# A nanobody against a bacterial PIN domain nuclease

## The starting interface

The starting nanobody sat on a mostly helical surface of a bacterial PIN domain nuclease, held chiefly by CDR2 and CDR3. All structures here were computed, so every effect on binding is a prediction rather than a measurement.

Target sequence: MNILLDTHTLIWFLEGSDNLSQIALQLIEDDKNTCHVSIVSIWEIAIKVSLKKMEMKIPFEKLSLLIWENGFQILPIEFSHTLKLISLPFHHNDPFDRLLITQSIVENMYIISKDSSFKLYDVRQLW

Starting nanobody, numbered sequentially: QVQLQESGGGLVQPGGSLRLSCAASGRTSSIKVVSWFRQAPGKEREFVATARWKGDGGFYADSVQGRFTVSRDNAKNTVYLQMNSLKPEDTAVYYCAIRERPRAIDDYYYWGQGTQVTVSS

Backbone model:
């Protein structure tokens, strides 16, 4: 499967957090799956760390190495993702989540996320 | 458990080349990445390069990008560090290290013994 990790899923996986569900952990560790990390999530983390609104066990500068080591693919923003956002129903206000949702739809990926607001969208959510 | 043995260090002139080897033995099926670190006298150990145990390509520190290349030989359970255009600043003990599951930030590396690289006239 091609799987998109949301921002919290990425952080929880890299930190070894108990917040990660057993299903999510099994899916991410299964070599048959290709896991993707959106540049949107990297940008969200950078913003929150720079504003001191997020504390991470991971120094931000190690994040690219850890993503690469796990074989995660960094997913760039494409014009088609932003185009899809125009027609996306406006069920909540988080701009990072909304762009992740469009990427999941456009790229035909499953998305691993605990966030119940994703149920409001036509995404293939796993948790 | 995994054992690591580095080899291929030595004395080389500036601009020269060396190839380091990191041979793994034991339970190698659990290895996910093999990384190279180095430590100069009086300095902290620093990251040099890493390779995935399964897969292509490498990830490099800025100080070695374009000069150093990682590769591997699956049949020999060995990772190589090709070091070209060597500079005196590259003088250090070079270590290979593995992470079985590169998940935790605590740097749970299993380390080799180290091999000395000296770049001097």
């Amino acid at each position: 499967m091609n799987i998109l990790l949301d921002t919290h899923t990425l952080i929880w996986f890299l930190e070894g957090s108990d917040n990660l569900s057993q299903i999510a952990l099994q899916l991410i560790e299964d070599d048959k799956n290709t896991c993707h990390v959106s540049i949107v999530s990297i940008w969200e983390i950078a913003i929150k760390v720079s504003l001191k609104k997020m504390e991470m066990k991971i120094p931000f500068e190690k994040l690219s190495l850890l993503i690469w080591e796990n074989g995660f693919q960094i997913l760039p923003i494409e014009f088609s993702h932003t185009l899809k956002l125009i027609s996306l129903p406006f069920h909540h206000n988080d701009p990072f989540d909304r762009l992740l949702i469009t990427q999941s739809i456009v790229e035909n990926m499953y998305i691993i996320s605990k966030d119940s607001s994703f149920k409001l969208y036509d995404v293939r959510q796993l948790w | 458990q995994v054992q690591l043995q580095e080899s291929g260090g030595g004395l080389v002139q500036p601009g020269g080349s060396l190839r380091l080897s990191c041979a793994a033995s034991g339970r190698t099926s659990s290895i996910k990445v093999v990384s190279w670190f180095r430590q100069a006298p009086g300095k902290e150990r620093e990251f040099v390069a890493t390779a995935r145990w399964k897969g292509d390509g490498g990830f490099y520190a800025d100080s070695v990008q374009g000069r150093f290349t990682v590769s591997r030989d699956n049949a020999k359970n060995t990772v190589y560090l090709q070091m070209n255009s060597l500079k005196p600043e590259d003088t250090a003990v070079y270590y290979c290290a593995i992470r079985e599951r590169p998940r935790a930030i605590d740097d749970y590396y299993y380390w080799g013994q180290g091999t000395q690289v000296t770049v001097s006239s």

Binder Thr50, Arg52 and Phe59 gathered around target Trp68, with Arg52 also hydrogen-bonding to its backbone. Phe59 extended over target Ser64 and Leu65, and framework Phe47 touched Leu65 too. Target Glu69 lay against binder Val33 and formed a salt bridge with binder Arg99.

Further along CDR3, Arg101 paired with target Glu29, while Pro102 rested on target Glu69 and Asn70, its backbone bonding to the latter. Binder Arg103 lay across target Phe13, Leu14 and Gly16 and bonded to the Phe13 backbone. Binder Ile105 met target Lys57.

Each mutant carried binder replacements and was compared with the baseline, the best design up to that point.

## The Trp68 patch and neighboring CDR3 contacts

The first mutant, R52Y with G55E and P102V, was predicted to destabilize the complex greatly. It changed the arginine on target Trp68 and the proline on target Asn70, and added an acid where there had been no lasting contact. No reliable pose emerged to separate these effects.

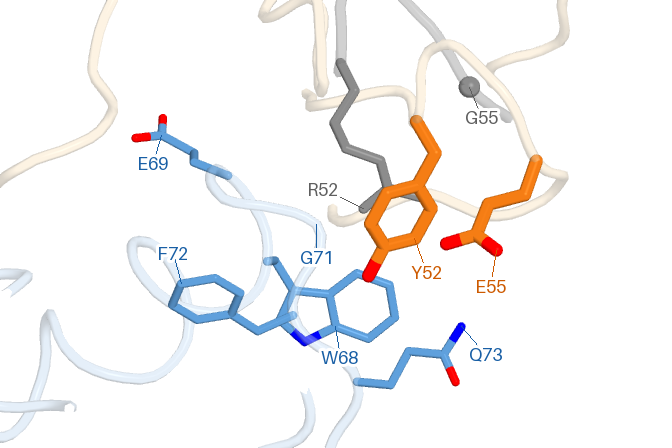
R52Y and G55E near target Trp68, Glu69 and Gly71, with old side chains gray, new ones orange and target residues blue. Each close-up shows one of several predicted models, with close polar atoms joined by dashes; the text counts only contacts that most of the models share.

Together, T50M, P102R and R103Q were expected to hurt. Long side chains replaced compact ones beside target Trp68 and Asn70, so crowding was possible, but the mutant could not be placed with confidence.

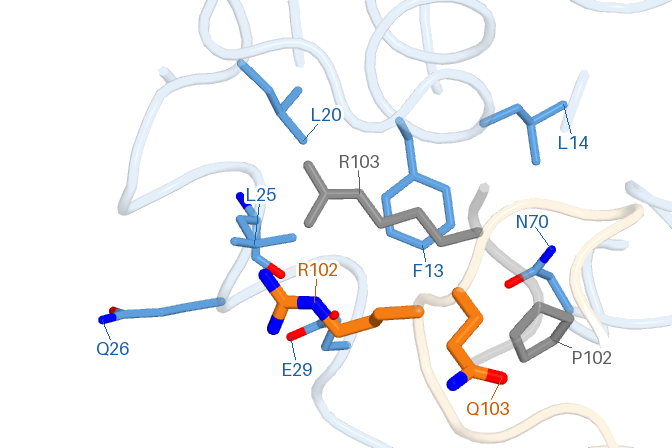
P102R and R103Q, laid onto the baseline pose, near target Phe13, Leu14 and Asn70.

T50K, F59V and R103Q left predicted binding about unchanged. Binder Lys50 and Lys54 gained salt bridges to target Glu69 and Asp31, respectively, perhaps offsetting lost packing on target Ser64, Leu65 and Lys57. Gln103 kept the bond to the target Phe13 backbone, which therefore did not require arginine.

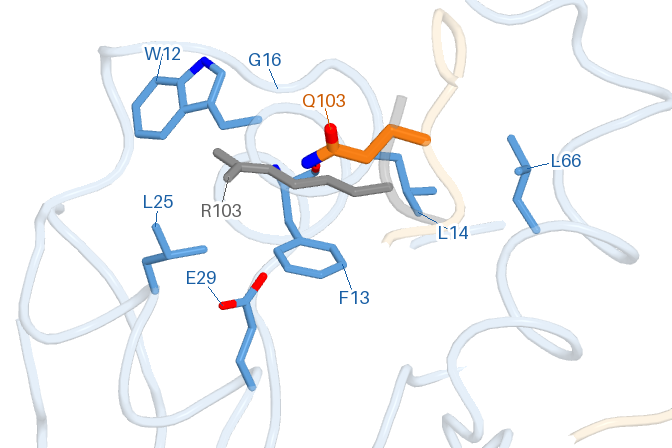
R103Q beside target Phe13, Leu14 and Gly16.

Combining F59W, R99H and P102L also made little predicted difference. Trp59 covered the same patch as phenylalanine, and Leu102 kept proline's contacts. His99 gave up the salt bridge to target Glu69, and binder Phe47 left target Leu65, losses apparently tolerable in this combination.

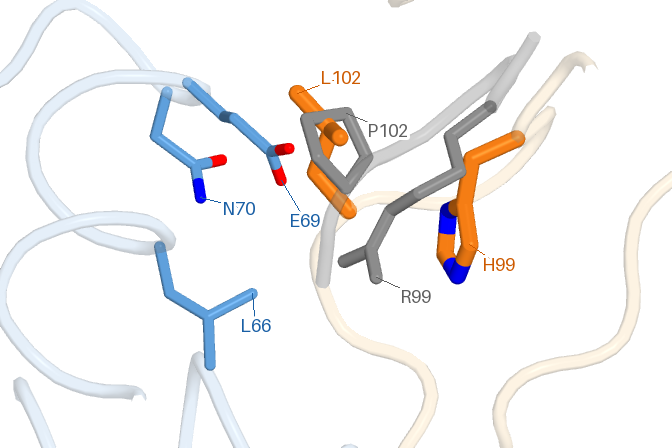
P102L and R99H near target Leu66, Glu69 and Asn70.

With R52G, G58F and D107A, the complex was predicted to be less stable. Gly58 had only grazed target Trp68, and Asp107 had lacked a steady partner. Removing the Arg52 side chain from Trp68 was a plausible cause, though the new pose was uncertain.

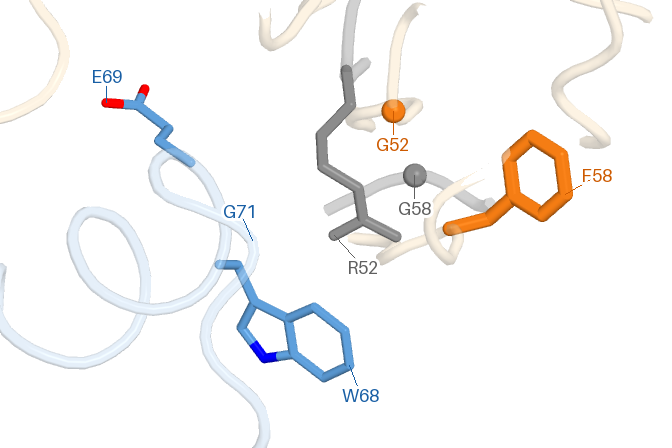
R52G and G58F around target Trp68.

The pair T50L and F59G was expected to hurt. No dependable pose was found, but glycine could not supply the ring that had covered target Ser64, Leu65 and Trp68, and a larger residue at binder position 50 apparently did not compensate.

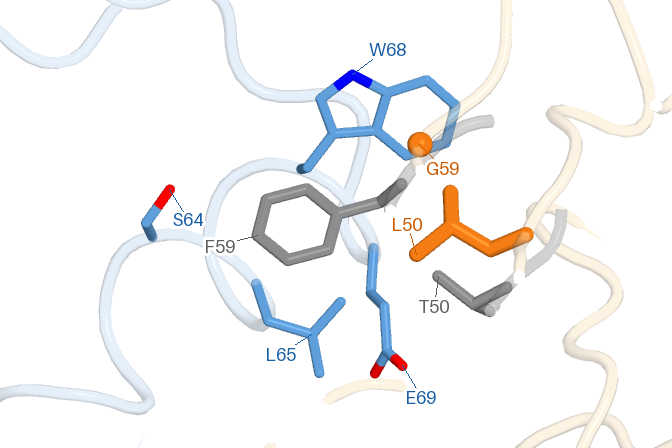
T50L and F59G beside target Ser64, Leu65 and Trp68.

A mutant carrying T50W, R52H and F59A was predicted to destabilize the complex severely. All the main partners of target Trp68 changed at once, probably dismantling the fit around its indole ring, although the resulting geometry remained unresolved.

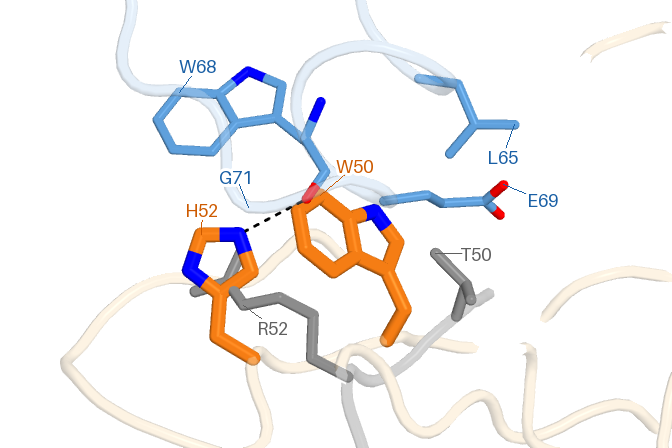
R52H and T50W near target Leu65, Trp68 and Glu69.

For F59L, P102F and R103A, the prediction was a less stable complex. Leu59 offered no aromatic face to target Trp68, and Ala103 had no side-chain donor for the target Phe13 backbone. Either might have mattered, but there was no trustworthy pose to check.

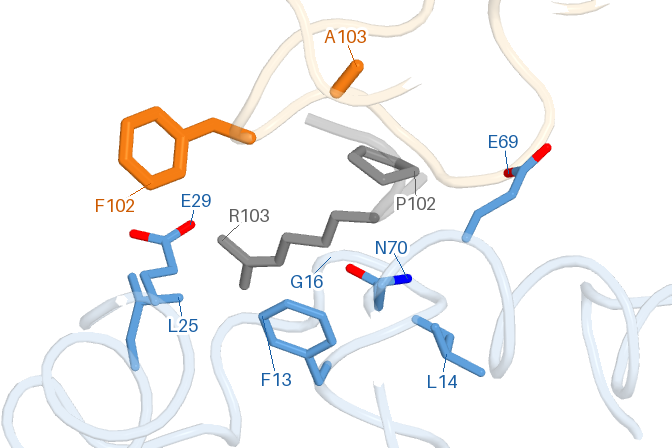
R103A and P102F, overlaid on the baseline pose, near target Phe13, Leu14 and Asn70.

## CDR3 along target Leu14, Lys57 and Asn70

V33I with I105S was expected neither to help nor to hurt. Ile33 still touched target Glu69, while the small, polar Ser105 let go of target Lys57, suggesting that this contact was dispensable. The salt bridge to target Glu29 passed from binder Arg101 to Arg103. The starting design remained the baseline.

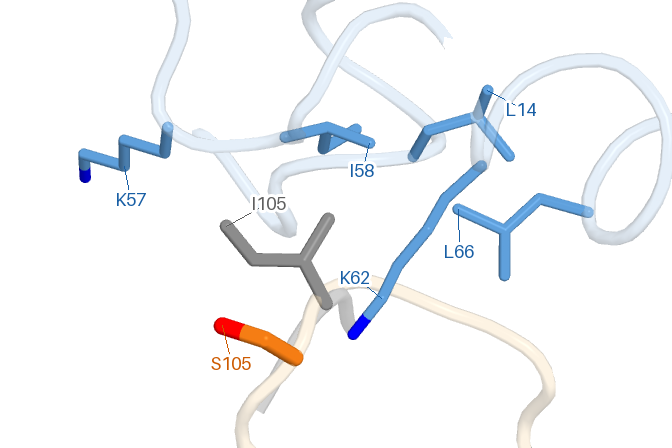
I105S near target Leu14, Lys57 and Ile58.

G55K, P102T and A104G were predicted to stabilize the complex greatly, and all were carried into a new baseline. Thr102 kept the backbone bond to target Asn70 and added a hydrogen bond to that residue, as its hydroxyl allows. Where Ala104 had only brushed target Leu14, Gly104 bonded to it backbone to backbone, perhaps because glycine let the loop turn closer. Lys55 scarcely reached target Asp31, and binder Arg101 lost its bridge to target Glu29. The new hydrogen bonds were the likeliest explanation, though no replacement was tested alone.

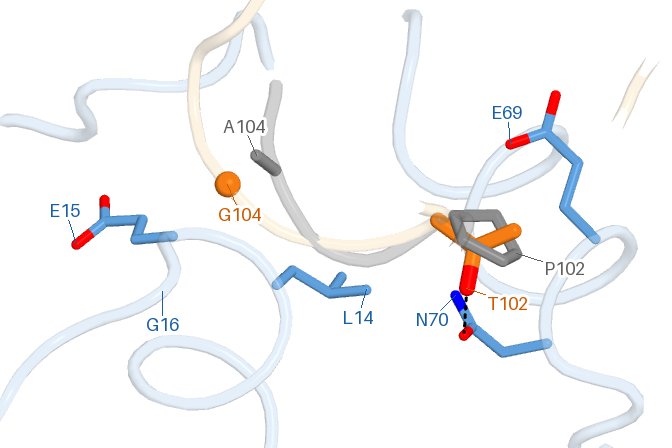
P102T and A104G near target Leu14, Glu69 and Asn70.

## CDR2 beside target Trp68 and Glu69

On this baseline, R52K, G57R and G104N were expected to hurt badly. Lysine kept the charge but not the flat guanidinium group that arginine had offered target Trp68, and Arg57 added bulk nearby. Asn104 may have disturbed the backbone bond to target Leu14, but the pose was too uncertain to tell.

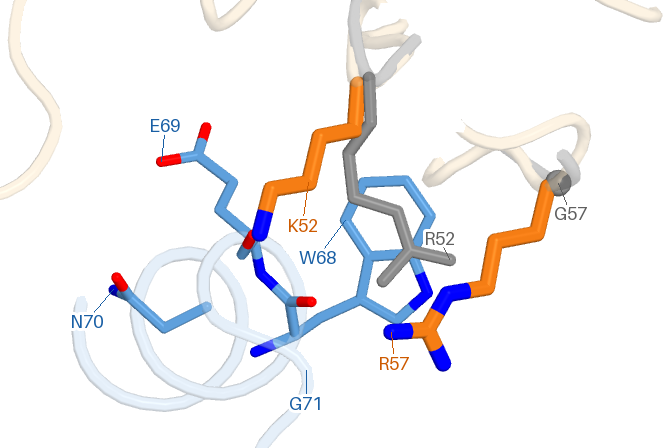
R52K and G57R, superimposed on the baseline pose, near target Trp68 and Glu69.

R52W, G58R and Y108L brought a large predicted destabilization. Trp52 preserved the packing and hydrogen bond at target Trp68 but traded target Glu69 for Gly71. Arg58 remained peripheral, Leu108 had no steady partner, and binder Tyr109 gained a bond to Glu69. These modest changes did not explain so large a loss, though the missing charge at position 52 may have contributed.

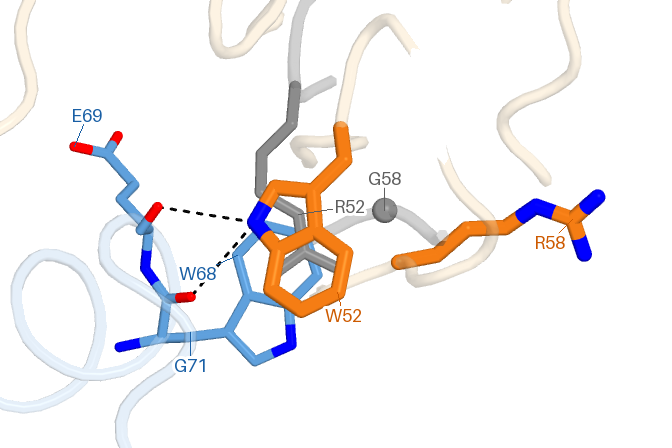
R52W and G58R beside target Trp68, Glu69 and Gly71.

Pairing R52Q with R99W was expected to hurt substantially. Both arginines had contacted target Glu69, so removing their charges plausibly left that acid poorly matched. The mutant had no well-defined placement.

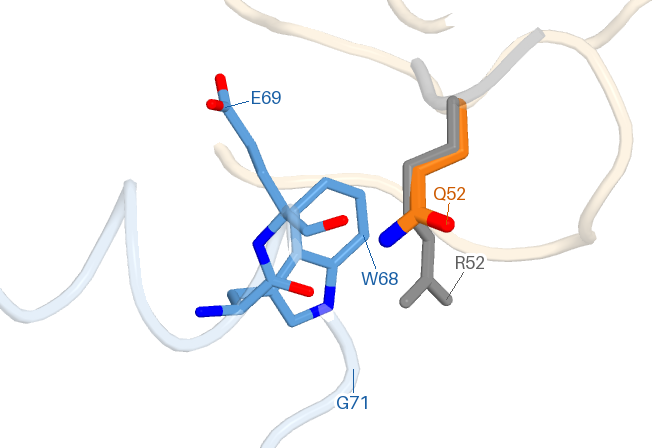
R52Q, laid onto the baseline pose, near target Trp68 and Glu69.

## The CDR3 loop and its flanks

R101K and D107N were expected to help, and this mutant became the baseline. Position 101 had no steady target contact before or after, Asn107 lightly touched target Leu66, and binder Thr50 gained packing on target Leu65. Removing a negative charge near an acidic surface may have been useful, but the contacts gave no clear explanation.

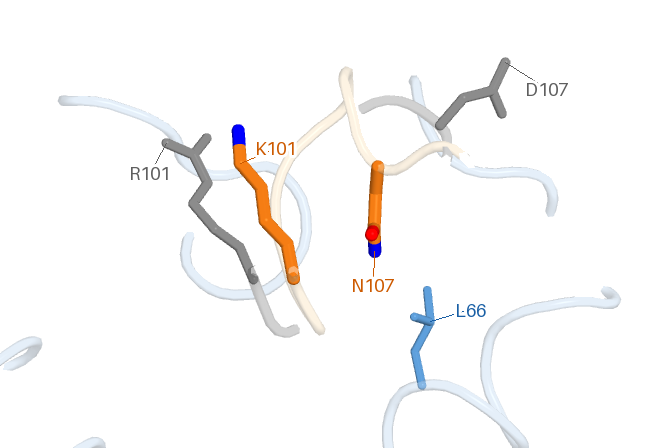
D107N and R101K with target Leu66.

K54N, T102P and G104A were predicted to destabilize the complex sharply. Position 54 stayed out of contact. Pro102 touched target Asn70 without hydrogen-bonding to it, and Ala104 lost the backbone bond to target Leu14. Binder Arg103 and Ile105 also came away from target Leu14 and Lys57, respectively, suggesting a less well-seated loop.

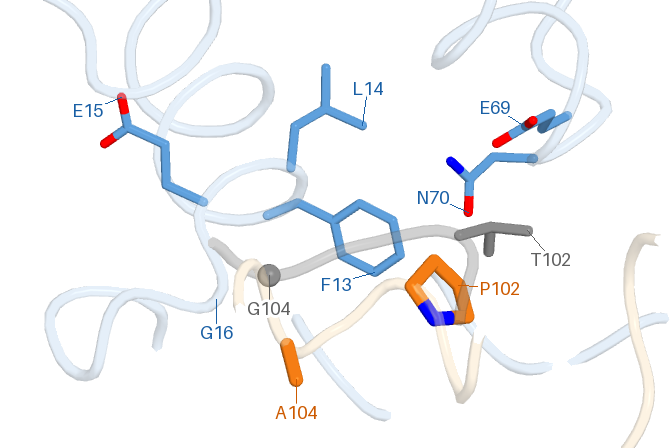
T102P and G104A near target Phe13, Leu14 and Asn70.

Combining K101R with T102P and G104A was likewise expected to hurt greatly. Arg101 found no steady partner. Pro102 retained the backbone bond to target Asn70, but threonine's additional bond and the backbone link to target Leu14 disappeared. Since both mutants shared the reversions at 102 and 104, they supported the importance of that pair without separating its members.

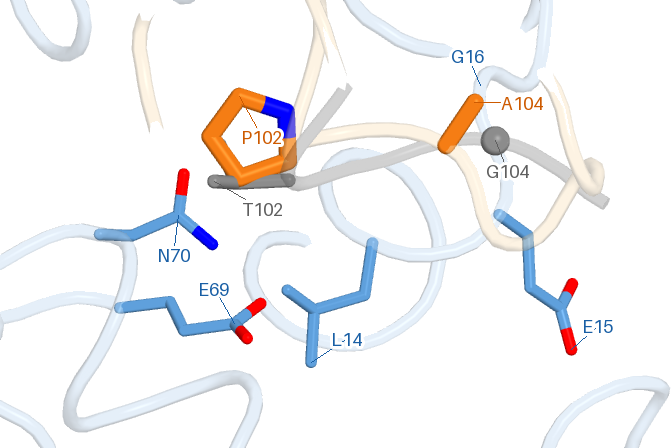
T102P and G104A beside target Leu14, Glu69 and Asn70.

## The target Ser64 and Phe13 patches

V33D, G58N and F59Y were predicted to leave the complex much less stable. Tyr59 kept the aromatic packing and added a hydrogen bond to target Ser64, while Asn58 stayed marginal. However, the nanobody shifted, Asp33 met target Trp68 instead of Glu69, and binder Arg99 lost its salt bridge. Repulsion between binder Asp33 and target Glu69 was a plausible cause.

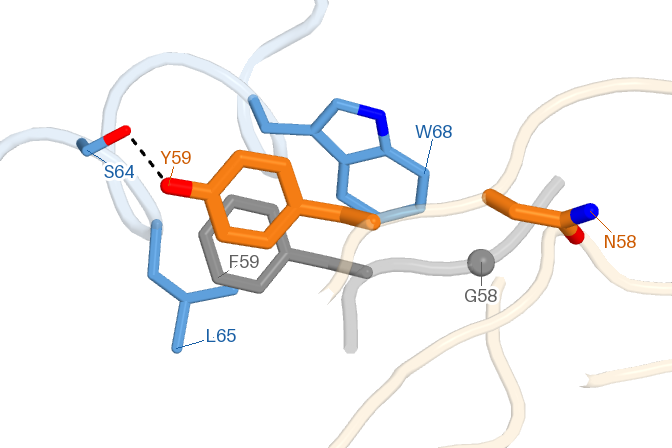
F59Y and G58N near target Ser64, Leu65 and Trp68.

T50K, F59M and R103V were expected to hurt heavily. In a shifted pose, Val103 touched target Glu15 instead of bonding to Phe13, and Met59 no longer reached target Ser64. The backbone bonds from binder Thr102 and Gly104 were lost as well. New salt bridges from binder Lys50 to target Glu69 and binder Lys54 to target Asp31 apparently could not compensate.

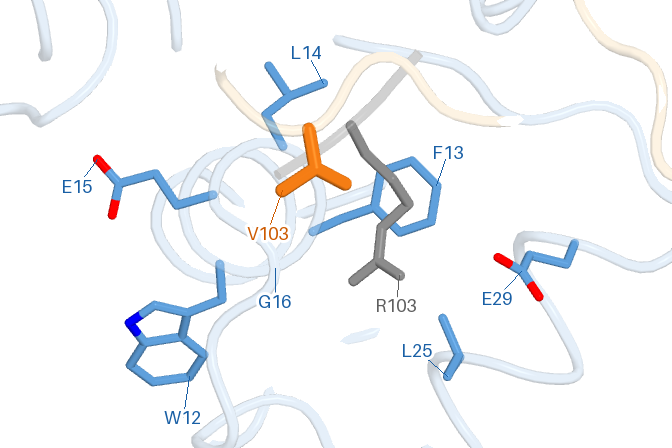
R103V near target Phe13, Leu14 and Glu15.

## The whole interface

The best design carried G55K, R101K, P102T, A104G and D107N. It was predicted to bind far better than the start, with moderate confidence in its modeled interface.

Final nanobody: QVQLQESGGGLVQPGGSLRLSCAASGRTSSIKVVSWFRQAPGKEREFVATARWKKDGGFYADSVQGRFTVSRDNAKNTVYLQMNSLKPEDTAVYYCAIREKTRGIDNYYYWGQGTQVTVSS

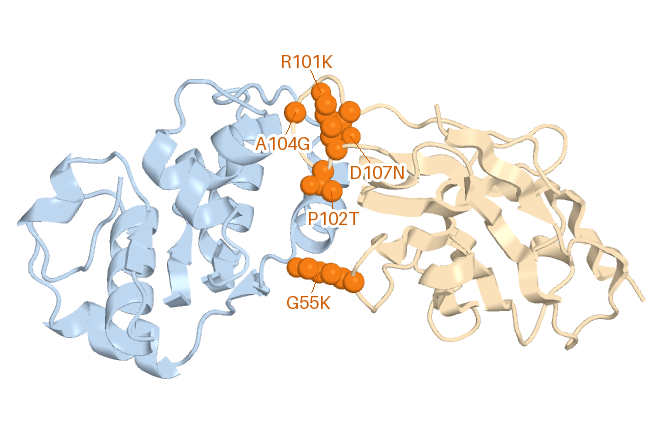
The final complex, with the target pale blue, the binder pale orange and side chains that differ from the start as orange spheres.

The predictions favored a CDR3 hydrogen-bonded to both target Asn70 and the backbone of target Phe13 and Leu14. That meant threonine at binder position 102, a long hydrogen-bond donor at 103 and glycine at 104. Around target Leu65 and Trp68, they favored keeping binder Thr50 and Arg52 with an aromatic ring at 59, although Lys50 with Val59 was tolerated in one combination. Target Glu69 was suited by a small hydrophobic residue at binder position 33 and positive charge from Arg52 and Arg99.

The predictions argued against an acid at 33, a short nonpolar residue at 103, glycine or alanine at 59, and restoring Pro102 with Ala104. Every mutant that replaced Arg52 also fared worse. These preferences all came from combined replacements, so they were firmer for each patch than for any single residue.